Q: The target is a DUF5678 domain-containing protein from Candidatus Shapirobacteria.

Target sequence: MDTNILQKELDYYEKNKELFLKNYSNQFLLIKNEELLGSFTNEVDAYNTGIKKLGNQAFLIKQAIQTKFIQTNYSLYSGLIHASL

Starting minibinder: SLSSLILASKLYLAQMAMRGLLRAAVESIAEALEREGGYDDLADEVRRIYRRGRRRRESDHEITFQISRALSRFAREQGDPDAEGLILYAPPQ

Predicted complex (target, then binder):
């Protein structure tokens, strides 16, 4: 079965985007499942905290910035990477 | 578009690294960047980060993080906020 890695985390970000942009503008958000685990002024601190809390599990670090598109289906990005010549 | 390719690259990198296939992901991403034209320098940077990380015995987590940062920096330099956000994961081995 195709996996949509980090899709739950991306959906959680999008669901709360207005609140995150209000409260954590330009900060790096550490997200796992449907939970905000921390906010940081730089991505290295977010990464180090993610490693400490989650170890070798997948987690999302997303900067709270205004964007048009944040979600990508796996099938879309797999197709873009593997396009034939 | 560039933003689609950058976002796809970051998510693909994370997913493939989680499967223990980081090297293959790096090569696929670099080749995709070269296919699009005008991104050969970025493709070379992606390969360089991977090779440096392996030489320094960095974990797949650290290498994935460094490549994702490089892709995000490139998007910022191009003025592409849709691709600018950093996406990272910690791959299980």
């Amino acid at each position: 079965m195709d996996t949509n890695i980090l899709q739950k985390e991306l959906d959680y970000y999008e669901k709360n985007k207005e609140l995150f942009l209000k409260n954590y503008s330009n900060q790096f958000l550490l997200i796992k499942n449907e939970e905000l685990l921390g906010s940081f002024t730089n991505e290295v601190d977010a990464y180090n905290t993610g490693i400490k809390k989650l170890g070798n599990q997948a987690f999302l670090i997303k900067q709270a910035i205004q964007t048009k598109f944040i979600q990508t289906n796996y099938s879309l990005y797999s197709g873009l990477i593997h396009a034939s010549l | 578009s560039l933003s689609s390719l950058i976002l796809a690259s970051k998510l693909y990198l994370a997913q493939m690294a989680m499967r223990g296939l980081l090297r293959a992901a790096v090569e696929s991403i670099a080749e995709a960047l070269e296919r699009e034209g005008g991104y050969d320098d970025l493709a070379d940077e992606v390969r360089r980060i991977y090779r440096r990380g392996r030489r320094r015995r960095e974990s797949d987590h650290e290498i994935t993080f460094q490549i994702s940062r490089a892709l995000s920096r490139f998007a910022r330099e191009q003025g592409d906020p849709d691709a600018e956000g950093l996406i990272l994961y910690a791959p299980p081995q």

A: Every structure and effect on binding here is computed, not measured.

Q: What happens with F65Q in the binder?

A: It is predicted to diminish binding sharply. The binder's F65, on helix 4, lies against the target's E43, V44 and Y47, and with glutamine there is no reliable placement of the binder. A polar amide is probably a poor substitute for a ring covering valine and tyrosine. The starting design remains the incumbent.

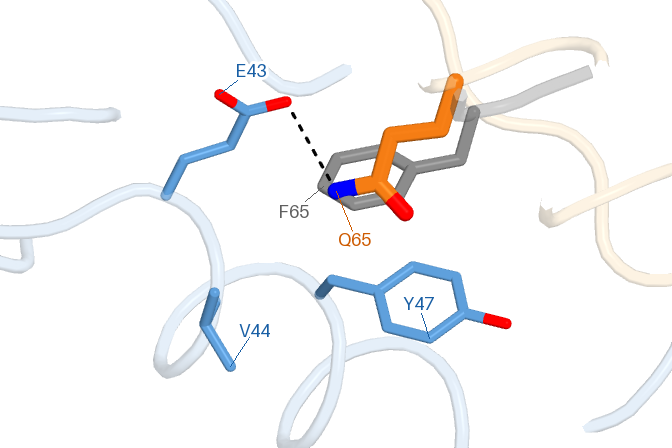
F65Q near the target's E43, V44 and Y47, with the old side chain gray, the new one orange and target residues blue. In every panel, a dashed line is a polar contact in that particular model; a bond that most other predictions lack is treated as absent in the text.

Q: What about I29L/L86V?

A: The pair is predicted to be beneficial and becomes the incumbent. On helix 2, the binder's position 29 loses a faint contact with the target's I81. On the binder's strand, L86 meets the target's E43 and I61, whereas V86 meets K62. The binder resettles, bringing its I87 against the target's I61 and its Y89 against Y47. Valine favors strands and may encourage this realignment, though neither replacement is tested alone.

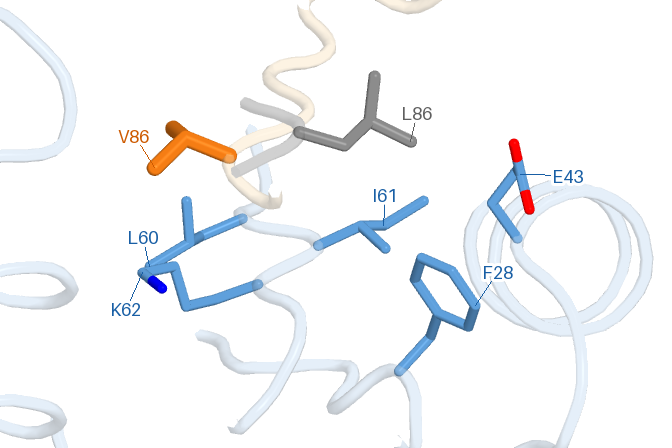
L86V with the target's E43, L60, I61 and K62.

Q: How does Y12R fare?

A: It is expected to hurt, so the incumbent stays. Y12, on the binder's helix 1, touches the target's Y77 and I81; arginine keeps only I81. The binder also moves, and its D82 loses the target's K68 and I70. A flexible, charged side chain may suit this nonpolar patch less than a ring does.

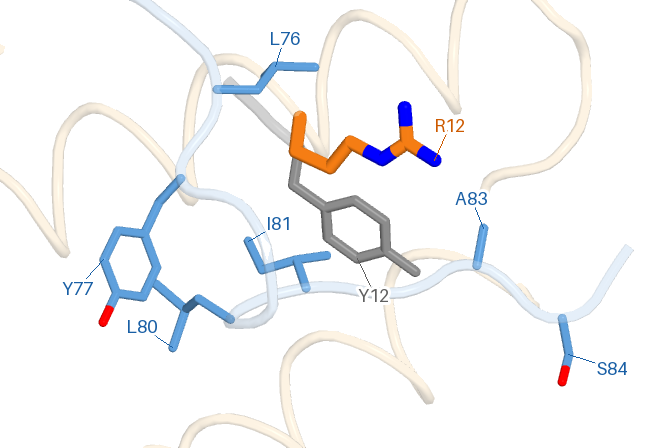
Y12R with the target's Y77, L80 and I81.

Q: And the step L11K/E31R?

A: This is predicted to diminish binding and is dropped. On the binder's helix 1, L11 rests against the target's Y77. Lysine instead touches the target's I5 and hydrogen-bonds to Q7 and the backbone of T3. Position 31 has no lasting contact either way. As the binder shifts, its Y12 leaves the target's Y77 and I81, a loss the new bonds may not repay.

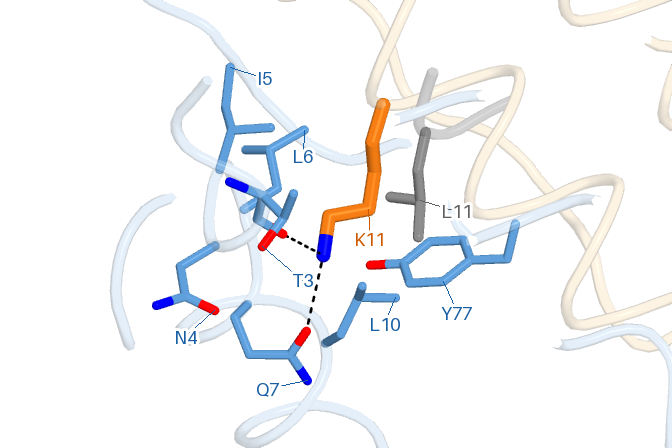
L11K with the target's T3, I5, Q7 and Y77.

Q: What does M16Q/S68A do?

A: The combination is predicted to be deleterious and is not kept. Neither binder position, 16 on helix 1 or 68 on helix 4, consistently touches the target before or after. The binder's strand loses contact with the target's I61, Y47 and F59, but nothing local explains why.

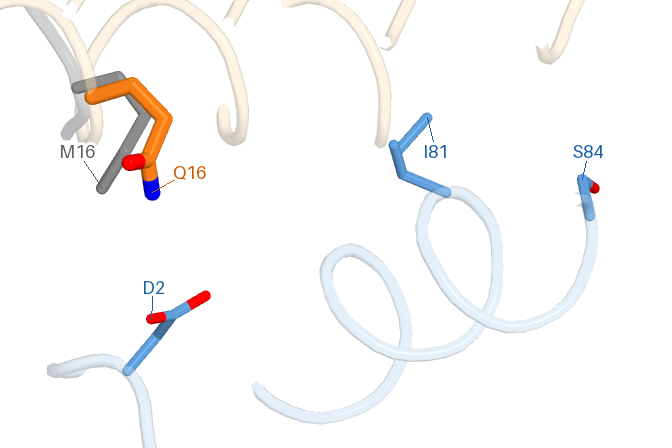
M16Q with the target's D2, I81 and S84.

Q: What comes of S3L/I87V?

A: These are expected to hurt, and both are discarded. Near the binder's N-terminus, position 3 trades the target's I70 for a glancing touch on F69. The binder's I87 contacts the target's F28, E43 and I61 and pairs with the I61 backbone. Valine lies against Y47, F59 and I61 without that hydrogen bond, and the binder's Y89 loses its backbone bond to the target's F59. Disrupted strand pairing is a plausible cause.

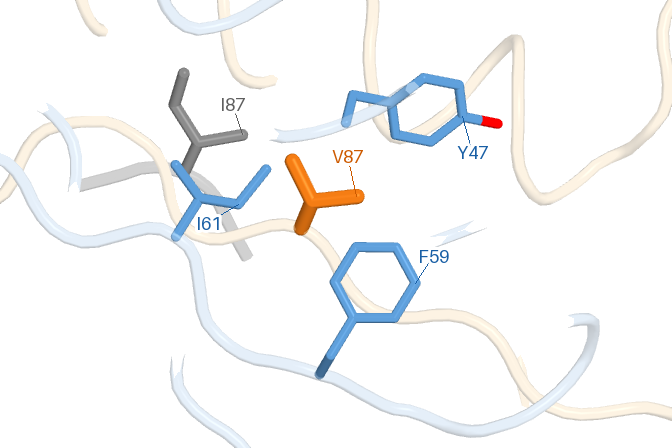
I87V with the target's Y47, F59 and I61, the old binder overlaid on the new pose.

Q: How about L11K/E45R?

A: This step is predicted to diminish binding, leaving the incumbent unchanged. The binder's K11 again exchanges the target's Y77 for I5 and a hydrogen bond to Q7, while its Y12 loses the target's Y77 and I81. Position 45, on helix 3, stays off the interface, so its share is unclear.

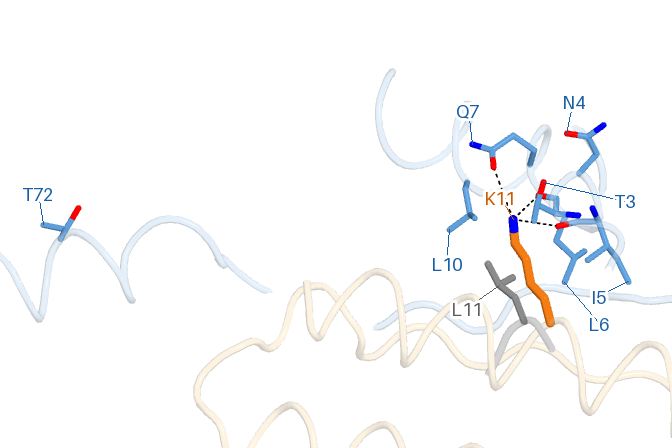
L11K with the target's I5, Q7 and L10.

Q: And L11K by itself?

A: Alone, it is predicted to be deleterious and is set aside. The lysine hydrogen-bonds to the target's Q7, but the binder shifts and both its positions 11 and 12 lose the target's Y77. In this background, the polar bond apparently does not compensate for the lost hydrophobic contact.

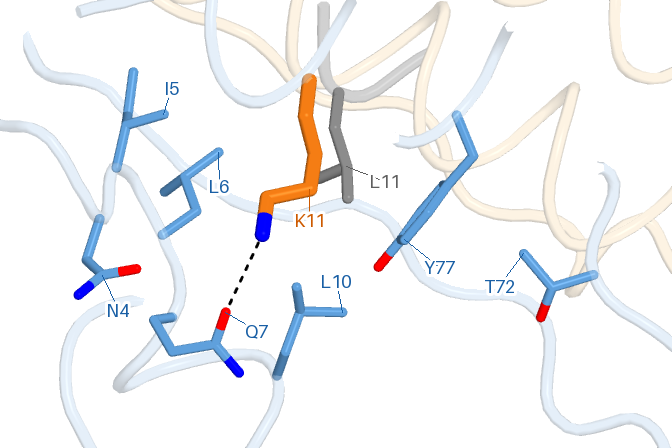
L11K with the target's I5, Q7 and Y77.

Q: What is the effect of S4Y/R69Y?

A: The pair is expected to hurt and is not carried forward. The binder's S4 only grazes the target's N73, while tyrosine reaches F69 and Y77. On helix 4, the binder's R69 forms a salt bridge with the target's E43; tyrosine keeps the contact but lacks the charge. Losing that bridge may outweigh the aromatic gains, although the binder also moves.

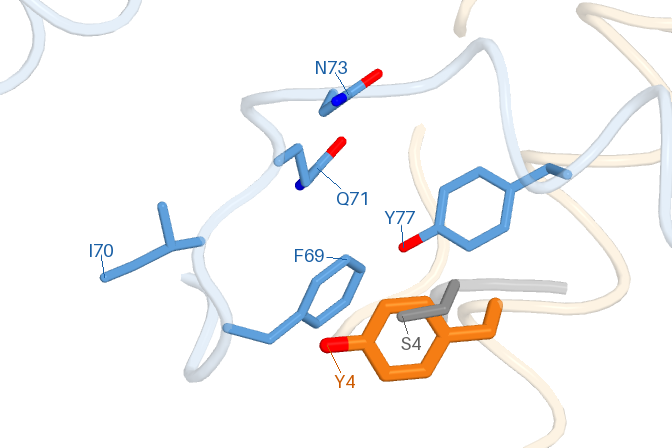
S4Y with the target's F69, N73 and Y77.

Q: What about L29E/P91L?

A: It is predicted to diminish binding, and the incumbent holds. Glutamate gives the binder's position 29 a new hydrogen bond to the target's H82. Just past the binder's strand, P91 sits against the target's N56, Q57 and A58, whereas leucine only brushes the latter two. Rigid proline may fit this loop better, but the replacements are not separated.

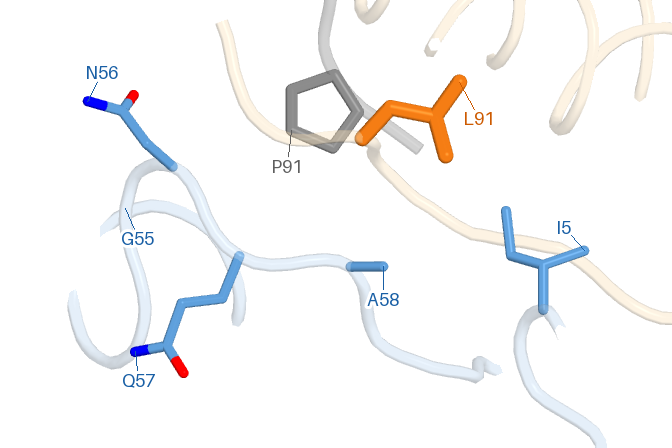
P91L with the target's N56, Q57 and A58.

Q: How does K10L/L11K turn out?

A: This pair is predicted to boost binding and becomes the incumbent. The binder's K11 leaves the target's Y77 for I5 and a hydrogen bond to Q7, and its Y12 loses Y77 and I81. In the shifted complex, the binder's Q15 bonds to the target's D2 backbone, its R76 reaches I65, and its E84 bonds through its backbone to K62.

Since L11K alone is expected to hurt, K10L makes the difference in this pairing. Position 10 has no persistent target contact, so the effect is presumably indirect, perhaps through stabilizing helix 1 or avoiding adjacent positive charges.

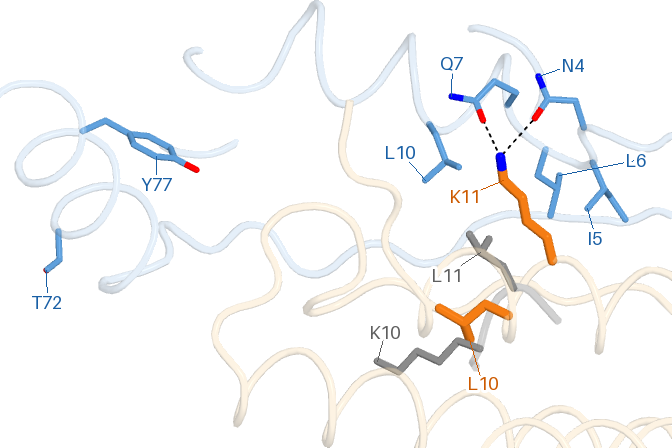
K10L/L11K with the target's I5, Q7 and Y77.

Q: What does I87L/Y89A do?

A: It is predicted to be strongly deleterious and is rejected. Leucine preserves the contacts of the binder's I87 and adds the target's F28. The binder's Y89 covers the target's Y47, I51 and F59, but alanine retains only F59. Both backbone pairings survive, which points to the missing ring as the likelier cause, without isolating it.

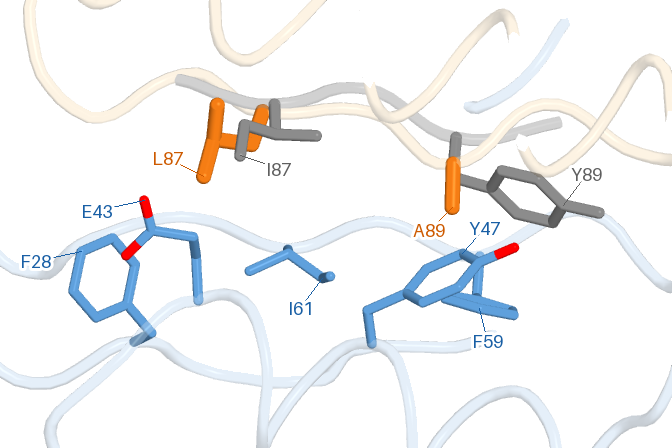
I87L/Y89A with the target's F28, E43, Y47, F59 and I61, the old binder overlaid on the new pose.

Q: And R76D/Q78I, on the binder's helix 4?

A: They are expected to hurt, so neither stays. The binder's R76 lies along the target's I65, while aspartate only skims Q63 and I65, probably because it is too short. Isoleucine at 78 also loses a faint contact with the target's F69.

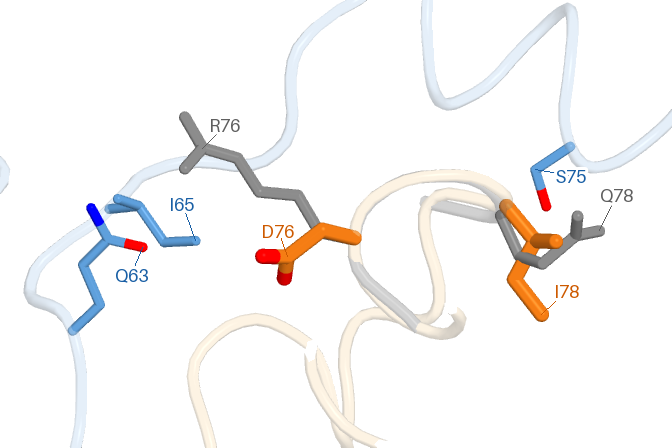
R76D/Q78I with the target's Q63, I65 and S75, the old binder overlaid on the new pose.

Q: What happens with Q78G/E84D?

A: Binding is predicted to diminish, and the incumbent stands. In the binder's loop, aspartate keeps E84's hydrogen bonds to the target's K62 and T67 and its contact with I65. Position 78 still grazes the target's F69. The binder's R76 loses the target's I65, possibly because glycine loosens helix 4, but the contacts explain little.

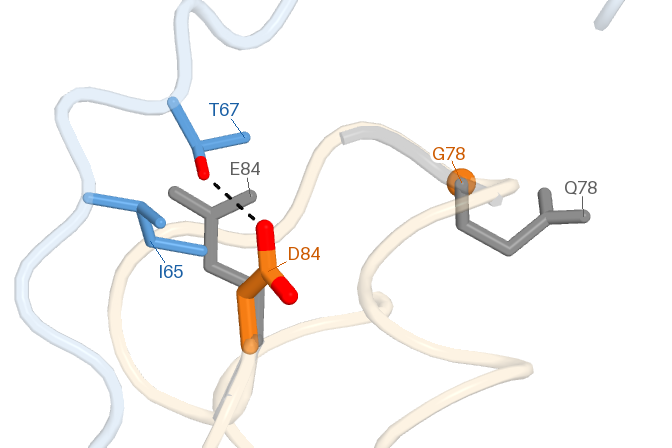
Q78G/E84D with the target's I65 and T67.

Q: How about L7V/F65L?

A: This step is expected to hurt badly and is dropped. No dependable bound arrangement emerges. In the incumbent, the binder's L7 only brushes the target's L10, while its F65 covers E43, V44 and Y47. Together with F65Q, this suggests that position 65 needs the ring and not merely a hydrophobic group, though L7V may contribute.

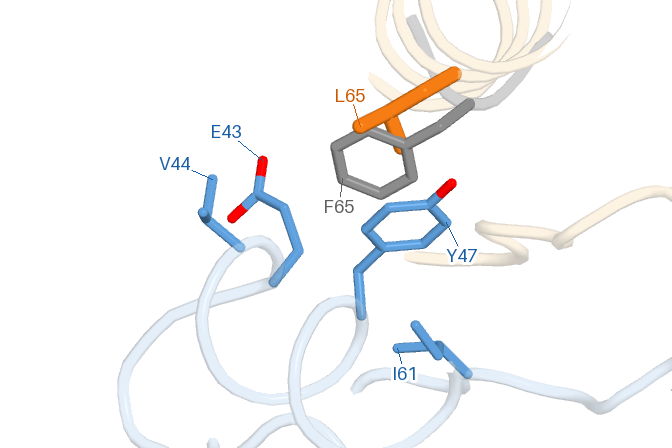
F65L with the target's E43, V44, Y47 and I61.

Q: What is predicted for H61Y/R76Q?

A: The pair is predicted to diminish binding greatly and is not adopted. On helix 4, the binder's H61 lightly touches the target's Y47 and I51, and tyrosine grazes only Y47. Glutamine at 76 keeps contact with the target's I65 but removes a positive charge. These small contact changes do not account for so large a drop.

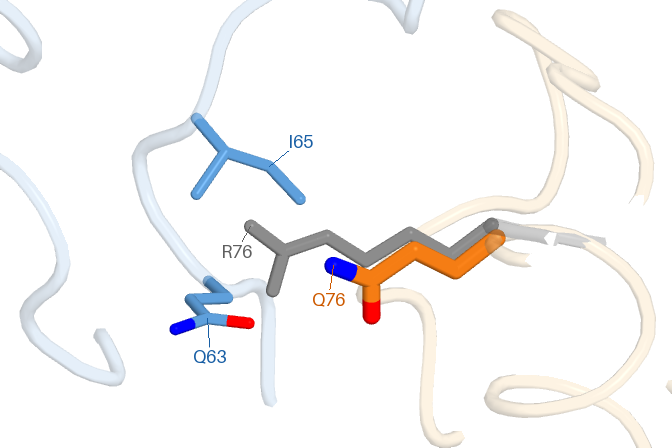
R76Q with the target's Q63 and I65.

Q: And M16Q on its own?

A: It is predicted to be neutral, and the incumbent keeps methionine. Neither side chain at the binder's position 16 stays in touch with the target, which fits its tolerance of a polar replacement.

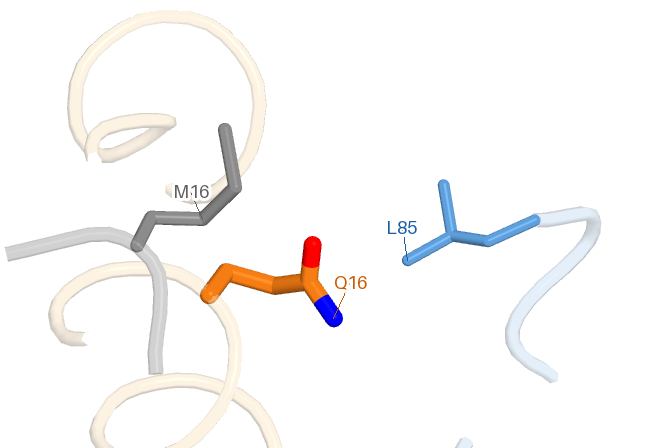
M16Q with the target's L85.

Q: What about K11F/Q15F?

A: These are predicted to be highly deleterious and are discarded. The binder's F11 touches the target's I5, L6, Q7, L10, T72 and Y77, and its F15 touches M1, I5, Y77 and I81. However, the binder's hydrogen bonds from K11 to the target's Q7 and from Q15 to the D2 backbone disappear. Those bonds may position helix 1 in a way that broader hydrophobic contact cannot.

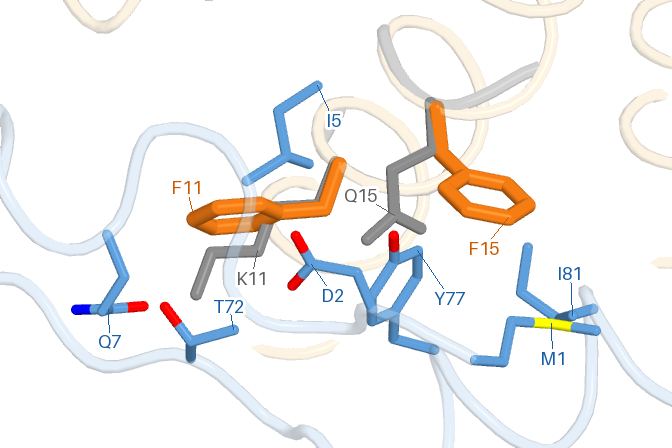
K11F/Q15F with the target's M1, D2, I5, Q7, Y77 and I81, the old binder overlaid on the new pose.

Q: What does S68A do alone?

A: It is predicted to boost binding substantially and becomes the incumbent. The binder's position 68 has no regular target contact as either residue, so contacts do not explain the gain. Alanine favors helices and may steady helix 4, which carries F65 and R69. Its expected harm alongside M16Q, on an earlier incumbent, suggests that the benefit depends on context.

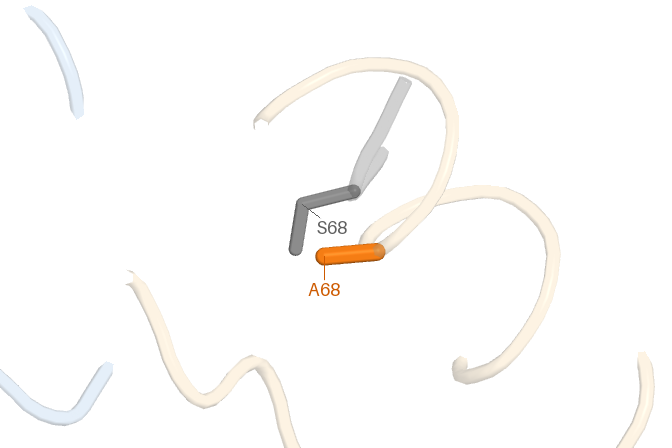
S68A in the binder, with no target residue close enough to be drawn.

Q: Which design comes out best?

A: The one carrying K10L/L11K/I29L/S68A/L86V. It is predicted to bind far better than the starting design, with a confidently modelled interface.

Final sequence: SLSSLILASLKYLAQMAMRGLLRAAVESLAEALEREGGYDDLADEVRRIYRRGRRRRESDHEITFQIARALSRFAREQGDPDAEGVILYAPPQ

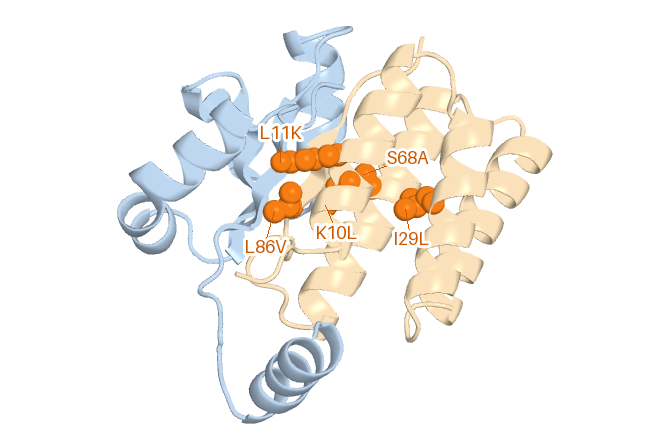
The final complex, with the target pale blue, the binder pale orange and side chains that differ from the start as orange spheres.

Q: What does this target want from a binder?

A: The predictions favor aromatic rings against the target's helix around Y47: the binder's F65 over E43, V44 and Y47, and its Y89 over Y47, I51 and F59. They also favor a binder strand whose I87 and Y89 pair with the backbone of the target's I61 and F59, with V86 against L10 and K62, and P91 against the N56 to A58 loop.

Around that core, the favored design uses long polar side chains. The binder's R69 and R73 meet the target's E43, its R76 reaches Q63 and I65, and its E84 bonds to T67. Its K11 and Q15 hydrogen-bond to the target's N-terminal segment, with K11 favored only alongside the binder's L10. Away from the interface, alanine is favored at binder position 68 in this background.

The predictions argue against removing the rings at binder positions 65 and 89, disturbing the strand pairing, or placing phenylalanines at both 11 and 15. Extra contacts alone do not ensure better predicted binding.